The target is a retroviral aspartyl protease from a Chloroflexota bacterium.

Target sequence: MGTFRITVEIGDQNAQNFQEVVALVDTGATFTKVPRPVLEALEVPADRTYTALLADGRRVPRELGWATIRLEGQQFPTPVAFGEEEEPTLLGAMALEHALLAVDPHGQRLMPVDALEMTNFDEKDLRLSLAETARRPL

Starting binder: VDKLFRKIMEYYLKMAPKLDLKEAKEQEKYFLRFIFSFARFLKRHLGLGEDDEDYEEFVEEAVEFYRRFRRIRRKKERQQ

Folding the sequences together gives this model.
Amino acid sequence: MGTFRITVEIGDQNAQNFQEVVALVDTGATFTKVPRPVLEALEVPADRTYTALLADGRRVPRELGWATIRLEGQQFPTPVAFGEEEEPTLLGAMALEHALLAVDPHGQRLMPVDALEMTNFDEKDLRLSLAETARRPL
Amino acid sequence: VDKLFRKIMEYYLKMAPKLDLKEAKEQEKYFLRFIFSFARFLKRHLGLGEDDEDYEEFVEEAVEFYRRFRRIRRKKERQQ
């Protein structure tokens, strides 16, 4: 599978200061991974750890926090994993899902996916939908 | 409930009063998409399912955060 690069902006937790980074799109990565110096310059705290599965099969602990991201004209908060200083920035599956973007099968770009209008979706609907999510096979 | 999840939900609630109605409706979509993406993360990577108390706690918190967000948005609708 080929990966490709895209420019995104990683921002602080108040969405006031952003740093432009070139990210590798990696749909196999759950979280967007950002080099530690970038996150530290934005004063993003580490909130927890998780076990990351690397491409070579190793399992390593990484810290996880959250930052704002600008991606294809959209801005939203997203979880970020702290990467080593020399590791590339990865744009992960959770950020792509949040932005309703998919990899174009014909090329090295992102494209929008359709979303249904959610009129009259209330708290009861959310509870039922989350219950269904828990029952579905992985 | 996961501290990271709460922090992101609190970000959305902090920003919501500052938005106009159109922006709030748009942010509501991002809010919901994040909740579902996080639910899939909990199931896929932590193995939490419908019978887990931690998953039920997540659901109750998500529903409460969404209720609070919707209250703010509905207030803006009444002002227009």

All structures and binding effects here are computed predictions, not measurements.

Is a binder carrying p.Tyr12Phe, p.Arg33Asp, p.Arg44Ile and p.Arg67Trp predicted to bind worse than its parent, the starting design? Yes, far worse, so the parent stays. Binder Tyr12 and Arg33 both hydrogen-bond to target His98, and neither replacement does. Trp67 adds packing against target Asp122, which evidently cannot rescue the combination.

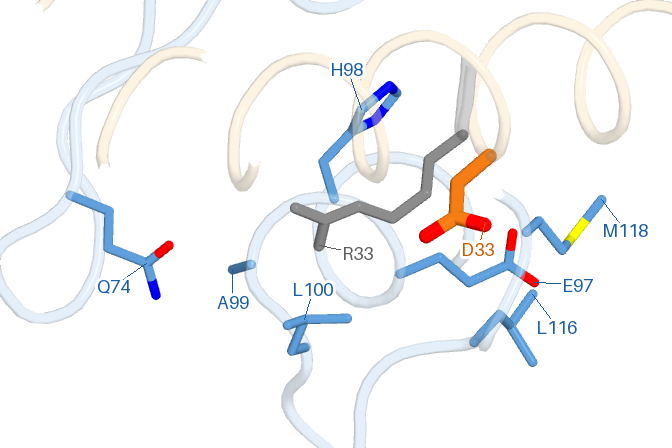
The p.Arg33Asp site near target His98 and Leu100, with the old side chain gray, the new one orange and target residues blue. Only one of the repeated predictions is pictured each time, with dashes for its possible hydrogen bonds; the discussion ignores those that don't recur across predictions.

Does predicted binding fall with p.Leu4Arg, p.Lys7Asp, p.Leu32Phe and p.Arg33Leu? Yes, steeply. Position 7 exchanges a salt bridge to target Asp47 for a likely repulsion. Arg4 loses target Trp66, and Leu33 cannot supply the side-chain hydrogen bond to the target's His98 backbone.

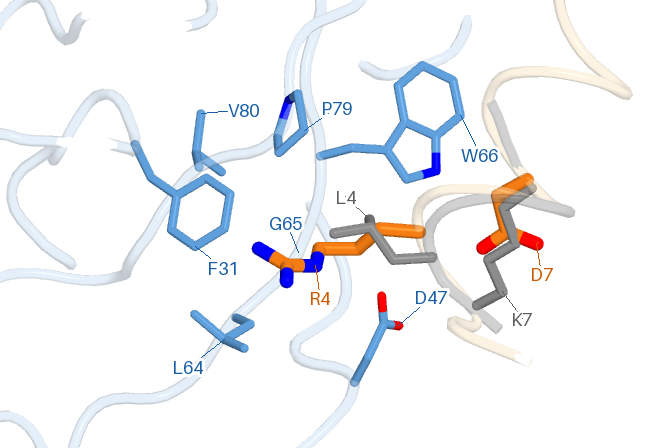
Substitutions p.Leu4Arg and p.Lys7Asp near target Asp47, Leu64 and Trp66.

Should the binder hold better with p.Lys14Ser, p.Phe34Tyr, p.Arg44Lys and p.Tyr66Lys? No, the prediction is worse. Ser14 drops the hydrogen bond to target Asn14, and Tyr34 shifts from target His98 to Met94. Binder Lys66 keeps the tyrosine's partners, so contacts alone show no cost there.

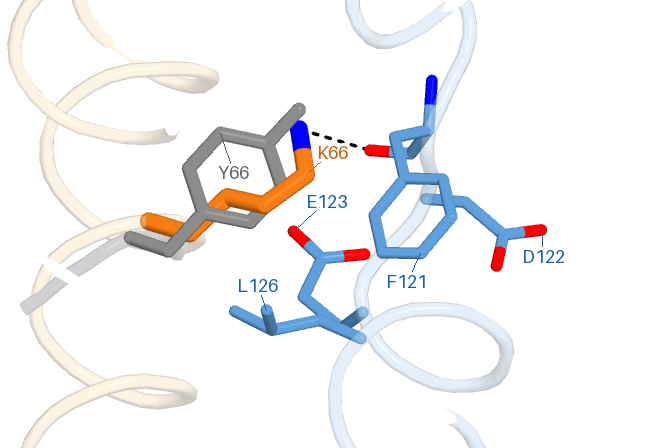
Substitution p.Tyr66Lys beside target Phe121, Asp122, Glu123 and Leu126.

Is the candidate with p.Asp2Trp, p.Leu4Ser, p.Tyr12Leu and p.Tyr55Leu the better binder? No, it is predicted to be much poorer. The salt bridge to target Arg48 disappears, and little Ser4 cannot cover the patch around target Trp66. Both tyrosines give up hydrogen bonds, to target His98 and the Leu130 backbone respectively.

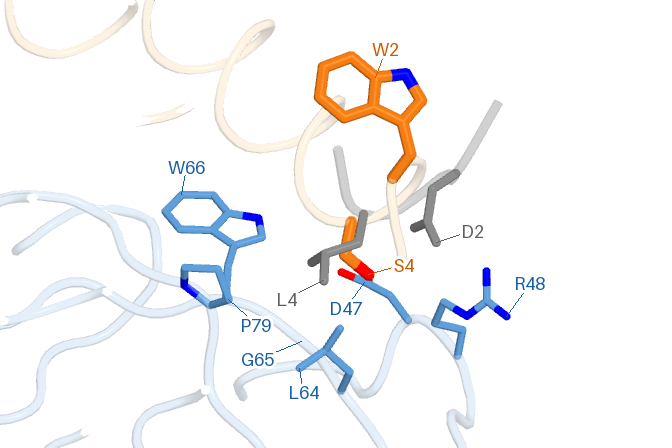
Substitutions p.Leu4Ser and p.Asp2Trp near target Arg48, Leu64 and Trp66.

Do p.Glu28Leu, p.Leu32Lys, p.Phe34Asp and p.Val63Tyr make the binder stickier? No, less sticky in the model. Lys32 and Asp34 gain hydrogen bonds but shed packing, on target Met118 and Leu126 and on Pro79 respectively. Polar bonds may be poor payment for lost hydrophobic contact here.

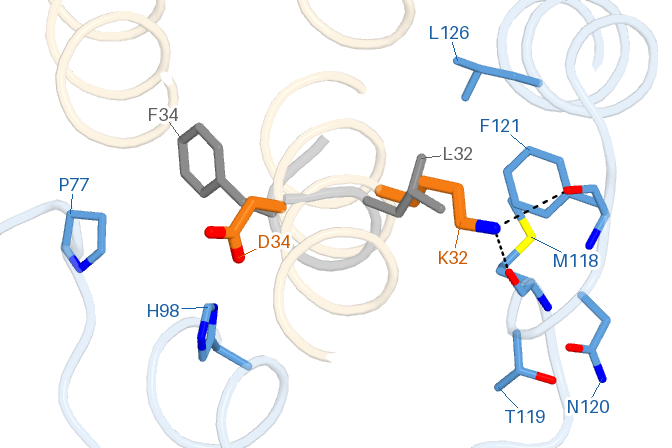
Substitutions p.Leu32Lys and p.Phe34Asp near target His98, Phe121 and Leu126.

Is the variant with p.Glu28Leu, p.Leu32Ser, p.Arg40Tyr and p.Val63Ile expected to bind worse? Yes, worse. Ile63 adds contact with target Glu123, but Ser32 lets go of target Phe121 and Leu126, and uncharged Tyr40 forfeits the salt bridge to target Glu97.

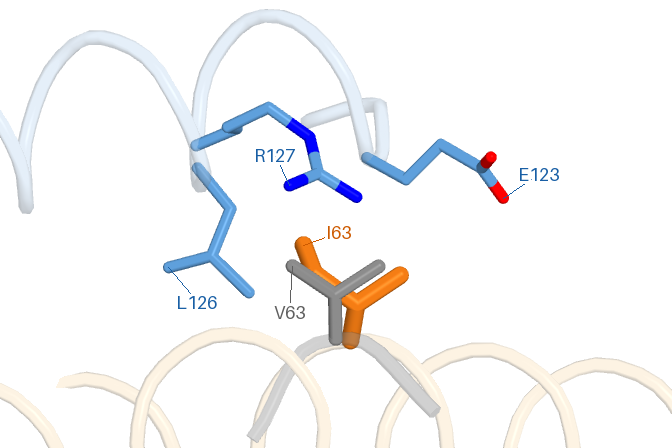
Substitution p.Val63Ile beside target Glu123, Leu126 and Arg127.

After p.Lys3Pro and p.Lys43His, does predicted binding go down? No, it goes up, and this candidate becomes the parent. His43 still rests on target Ala134 and Leu138, though of the lysine's three backbone partners it keeps only Arg136. Pro3 merely grazes target Asp47, but proline can suit the start of a helix. The contacts leave the gain unexplained.

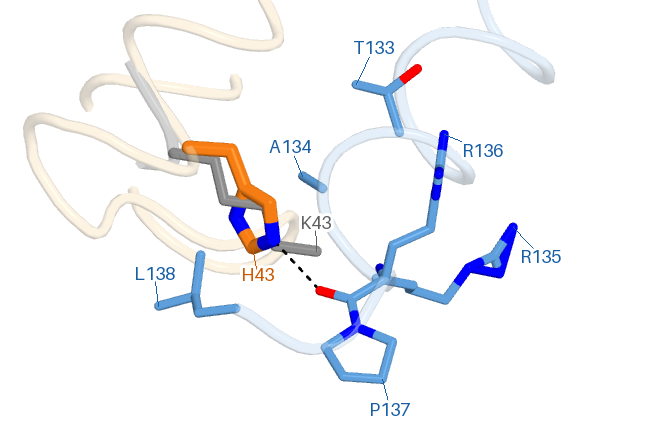
Substitution p.Lys43His beside target Ala134, Arg136 and Leu138.

Do p.Ala62Ser and p.Arg67Lys improve predicted binding? No, it is about the same, and the parent is retained. Position 62 hardly meets the target either way. Lys67 still lies against target Glu123, while the like-charge approach to target Arg127 disappears.

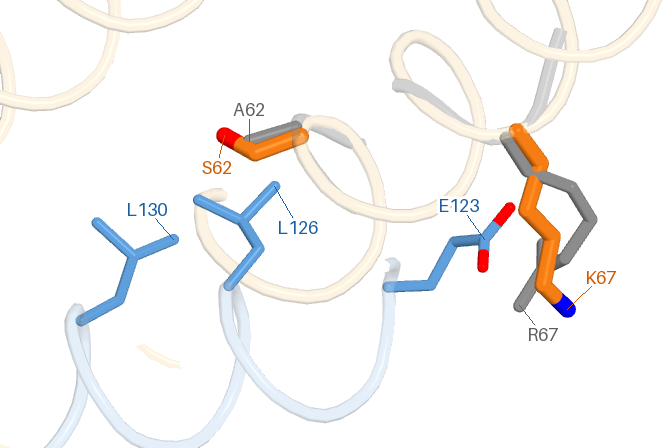
Substitutions p.Arg67Lys and p.Ala62Ser near target Glu123, Leu126 and Leu130.

Would p.Arg40Tyr with p.Glu56Asp give a better binder? No, a poorer one is predicted. Position 56 has no lasting target contact before or after, so suspicion falls on Tyr40, which again gives up the salt bridge to target Glu97.

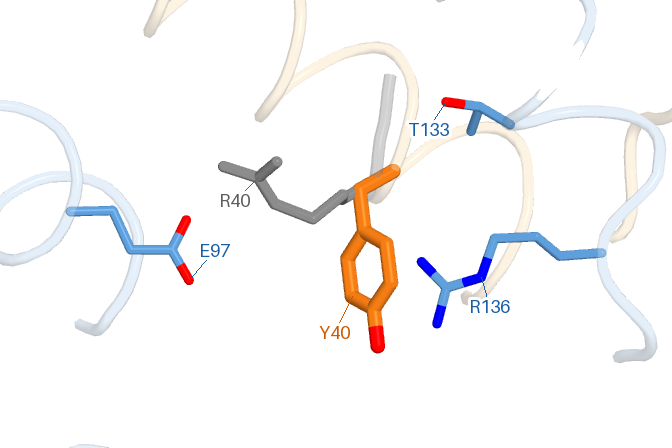
Substitution p.Arg40Tyr near target Glu97, Thr133 and Arg136.

Is the binder stickier with p.Leu4Tyr and p.Tyr11Met? No, it is predicted to be far less sticky. Tyr4 keeps the leucine's partners and adds target Arg48 and a hydrogen bond to the Gly65 backbone. Met11 loses target Thr68, and binder Ile8 slips off target Pro79. These modest losses do not readily explain so large a drop.

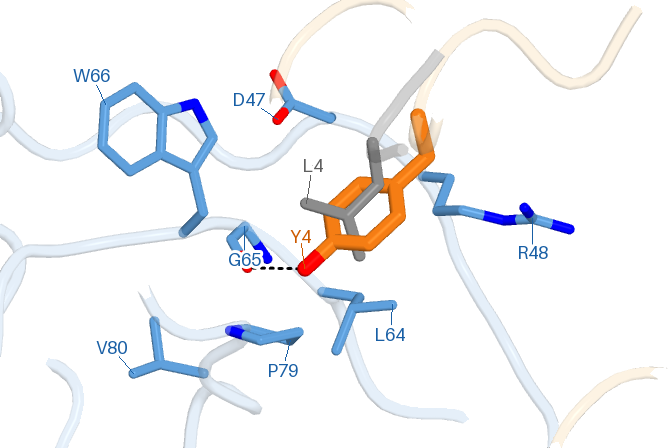
Substitution p.Leu4Tyr beside target Arg48, Gly65 and Trp66.

Do p.Asp2Glu, p.Leu32Val, p.Ala39Met and p.Glu50Gln leave binding worse than the parent's? Yes, far worse by prediction. Met39 gains packing on target Leu130 and Thr133, but two salt bridges vanish. Neutral Gln50 cannot pair charges with target Arg135, and Glu2 leaves target Arg48 despite keeping its charge.

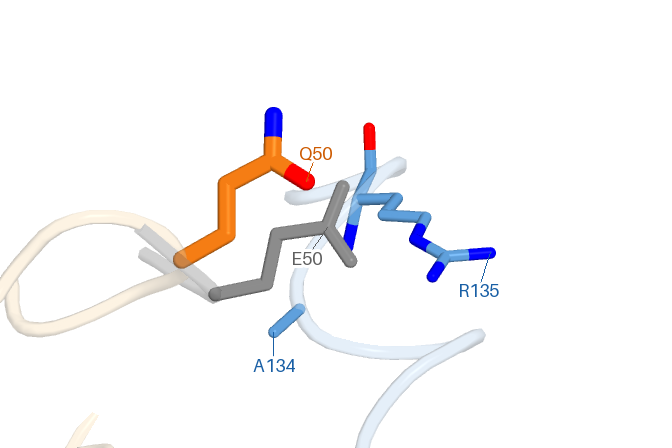
Substitution p.Glu50Gln near target Ala134 and Arg135, with the old binder laid onto the new pose.

Does modelled binding decline with p.Asp2Tyr, p.Tyr30Asn, p.Phe41Gln and p.Ala62Phe? Yes, sharply. Gln41 gains a hydrogen bond to target Glu97 but loses the aromatic contact with Phe31. Asn30 releases target Gln74 and Phe76, and Tyr2 abandons target Arg48. New packing of Phe62 on target Leu126 and Leu130 does not compensate.

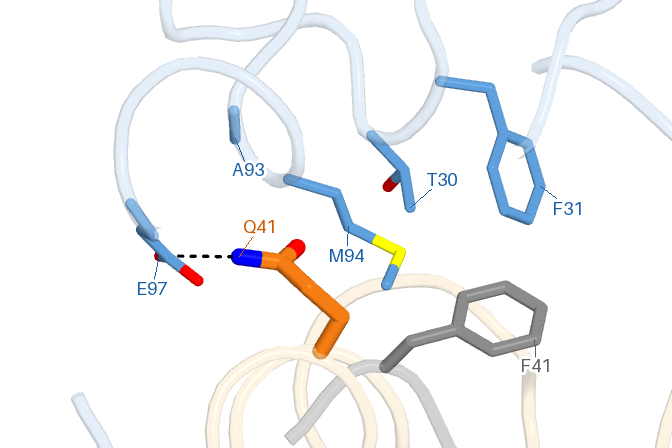
Substitution p.Phe41Gln near target Thr30, Phe31, Met94 and Glu97.

Does the binder engage the target better with p.Tyr30Glu, p.Phe38Tyr, p.His45Asp and p.Arg70Lys? Yes, the prediction improves, and all four pass into the new parent. Glu30 also releases target Gln74 and Phe76, but hydrogen-bonds to His98. Tyr38's added hydroxyl allows a bond to target Arg48, Asp45 bonds to target Thr30, and Lys70 preserves the salt bridge to target Glu123. These polar matches may help collectively.

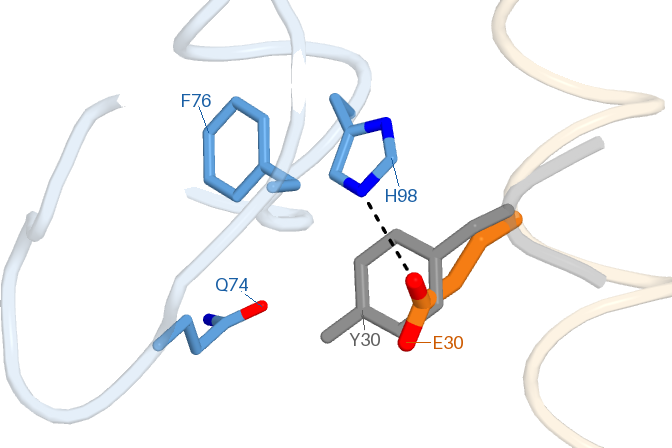
Substitution p.Tyr30Glu near target Gln74, Phe76 and His98.

Is the version with p.Lys7Gln, p.Arg33Val, p.Phe34Tyr and p.Glu50Asp a better binder? No, it is computed to be much poorer. Asp50 keeps its salt bridge to target Arg135 and adds contacts. However, Gln7 loses the charge pairing with target Asp47, Val33 loses the bond to the target's His98 backbone, and Tyr34 leaves target Met94.

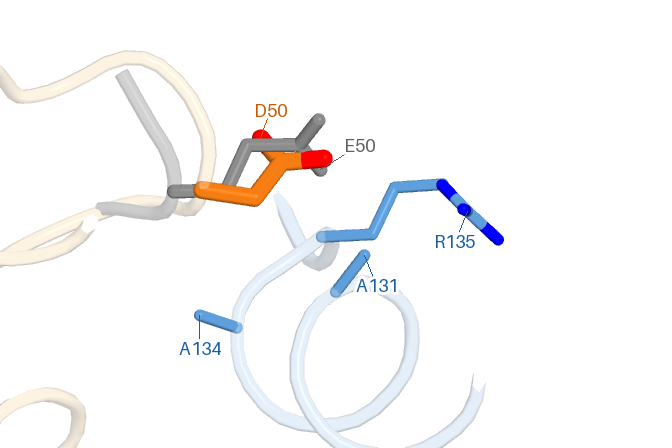
Substitution p.Glu50Asp beside target Ala131, Ala134 and Arg135.

Do p.Asp2Tyr and p.Arg33Gln make it stickier? No, predicted stickiness falls. Gln33 preserves the bond to the target's His98 backbone and the contact with Leu100. The likelier cost is Tyr2's lost salt bridge to target Arg48, although binder Glu30 also loses its hydrogen bond.

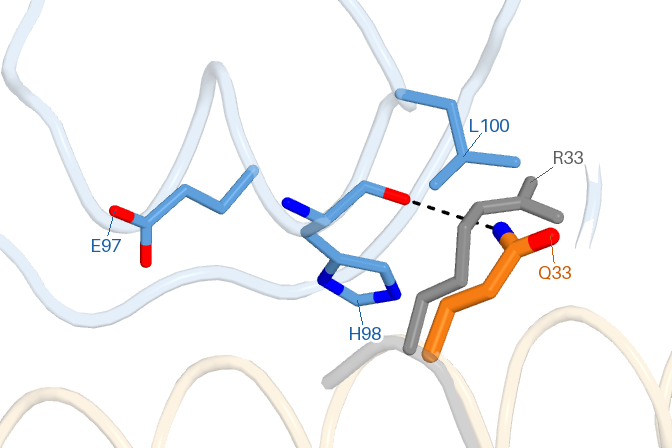
Substitution p.Arg33Gln beside target Glu97, His98 and Leu100.

Is the candidate with p.Asp2Glu, p.Pro3Asp, p.Ser37Thr and p.Leu48Arg predicted to be worse? Yes, worse. Glu2 again misses target Arg48, suggesting that side-chain length matters alongside charge. Thr37 touches target Glu97 without the serine's hydrogen bond, while positions 3 and 48 make little contact either way.

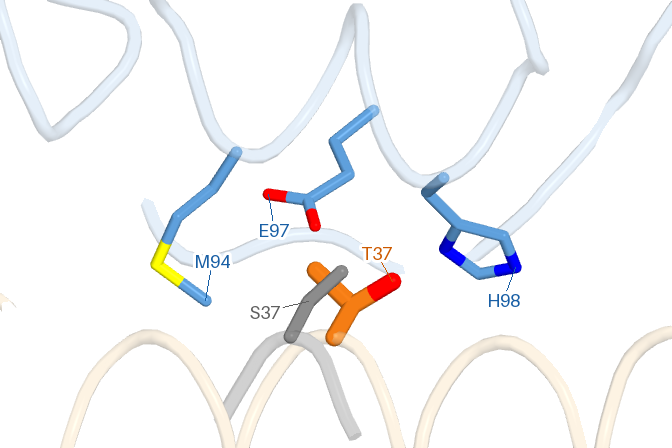
Substitution p.Ser37Thr beside target Met94, Glu97 and His98.

With p.Val1Ser, p.Ser37Leu, p.Asp54Glu and p.Arg67Lys, does predicted binding drop? No, it rises, and all four are kept. Leu37 also gives up the serine's hydrogen bond, but packs across target Met94, Glu97 and His98. The longer Glu54 reaches target Arg48 for a new salt bridge. These two are plausible contributors, since Ser1 makes no lasting contact and Lys67, which loses a salt bridge to target Glu123, earlier appeared in a level candidate.

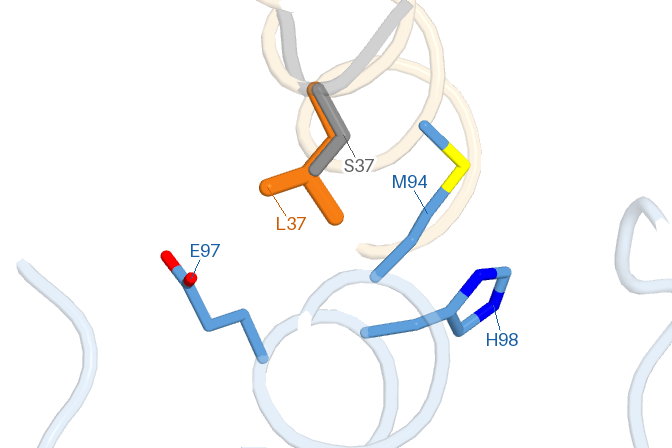
Substitution p.Ser37Leu beside target Met94, Glu97 and His98.

That candidate is the best overall, with a confidently modelled interface and far better predicted binding than the starting design.

Final binder: SDPLFRKIMEYYLKMAPKLDLKEAKEQEKEFLRFIFLYARFLHRDLGLGEDDEEYEEFVEEAVEFYKRFKRIRRKKERQQ

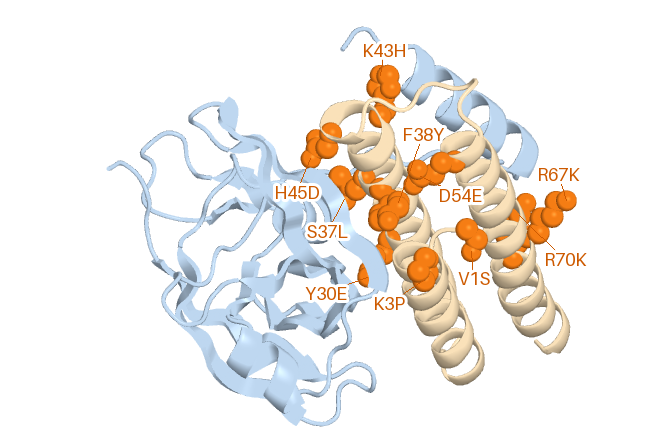
The final complex, with the target pale blue, the binder pale orange and side chains that differ from the start as orange spheres.

So what does this target want? The predictions favor hydrophobic packing edged with matched charges, though grouped substitutions leave individual credit uncertain. On the binder's first helix, Leu4, Ile8 and Tyr11 cover target Trp66 and its neighbors. On the second, Phe34 and Leu37 meet target His98, and Phe41 meets target Phe31 and Tyr50. Binder Leu32, Ile35, Phe36, Tyr55 and Tyr66 share the nonpolar surface of target Phe121, Leu126 and Leu130.

Around these, the predictions favor binder Asp2 and Glu54 opposite target Arg48, an acid at 50 opposite Arg135, and bases at 7, 40 and 70 opposite Asp47, Glu97 and Glu123. Hydrogen bonds run from binder Glu30 and Arg33 to target His98, and from Tyr38, His43 and Asp45 to target Arg48, Arg136 and Thr30 respectively.

They argue against neutralizing the paired charges, putting an acid beside target Asp47, or making binder positions 4, 32 and 34 small or charged. Every candidate that replaces binder Asp2, Leu4 or Arg33 is predicted to bind worse, even when it gains contacts elsewhere.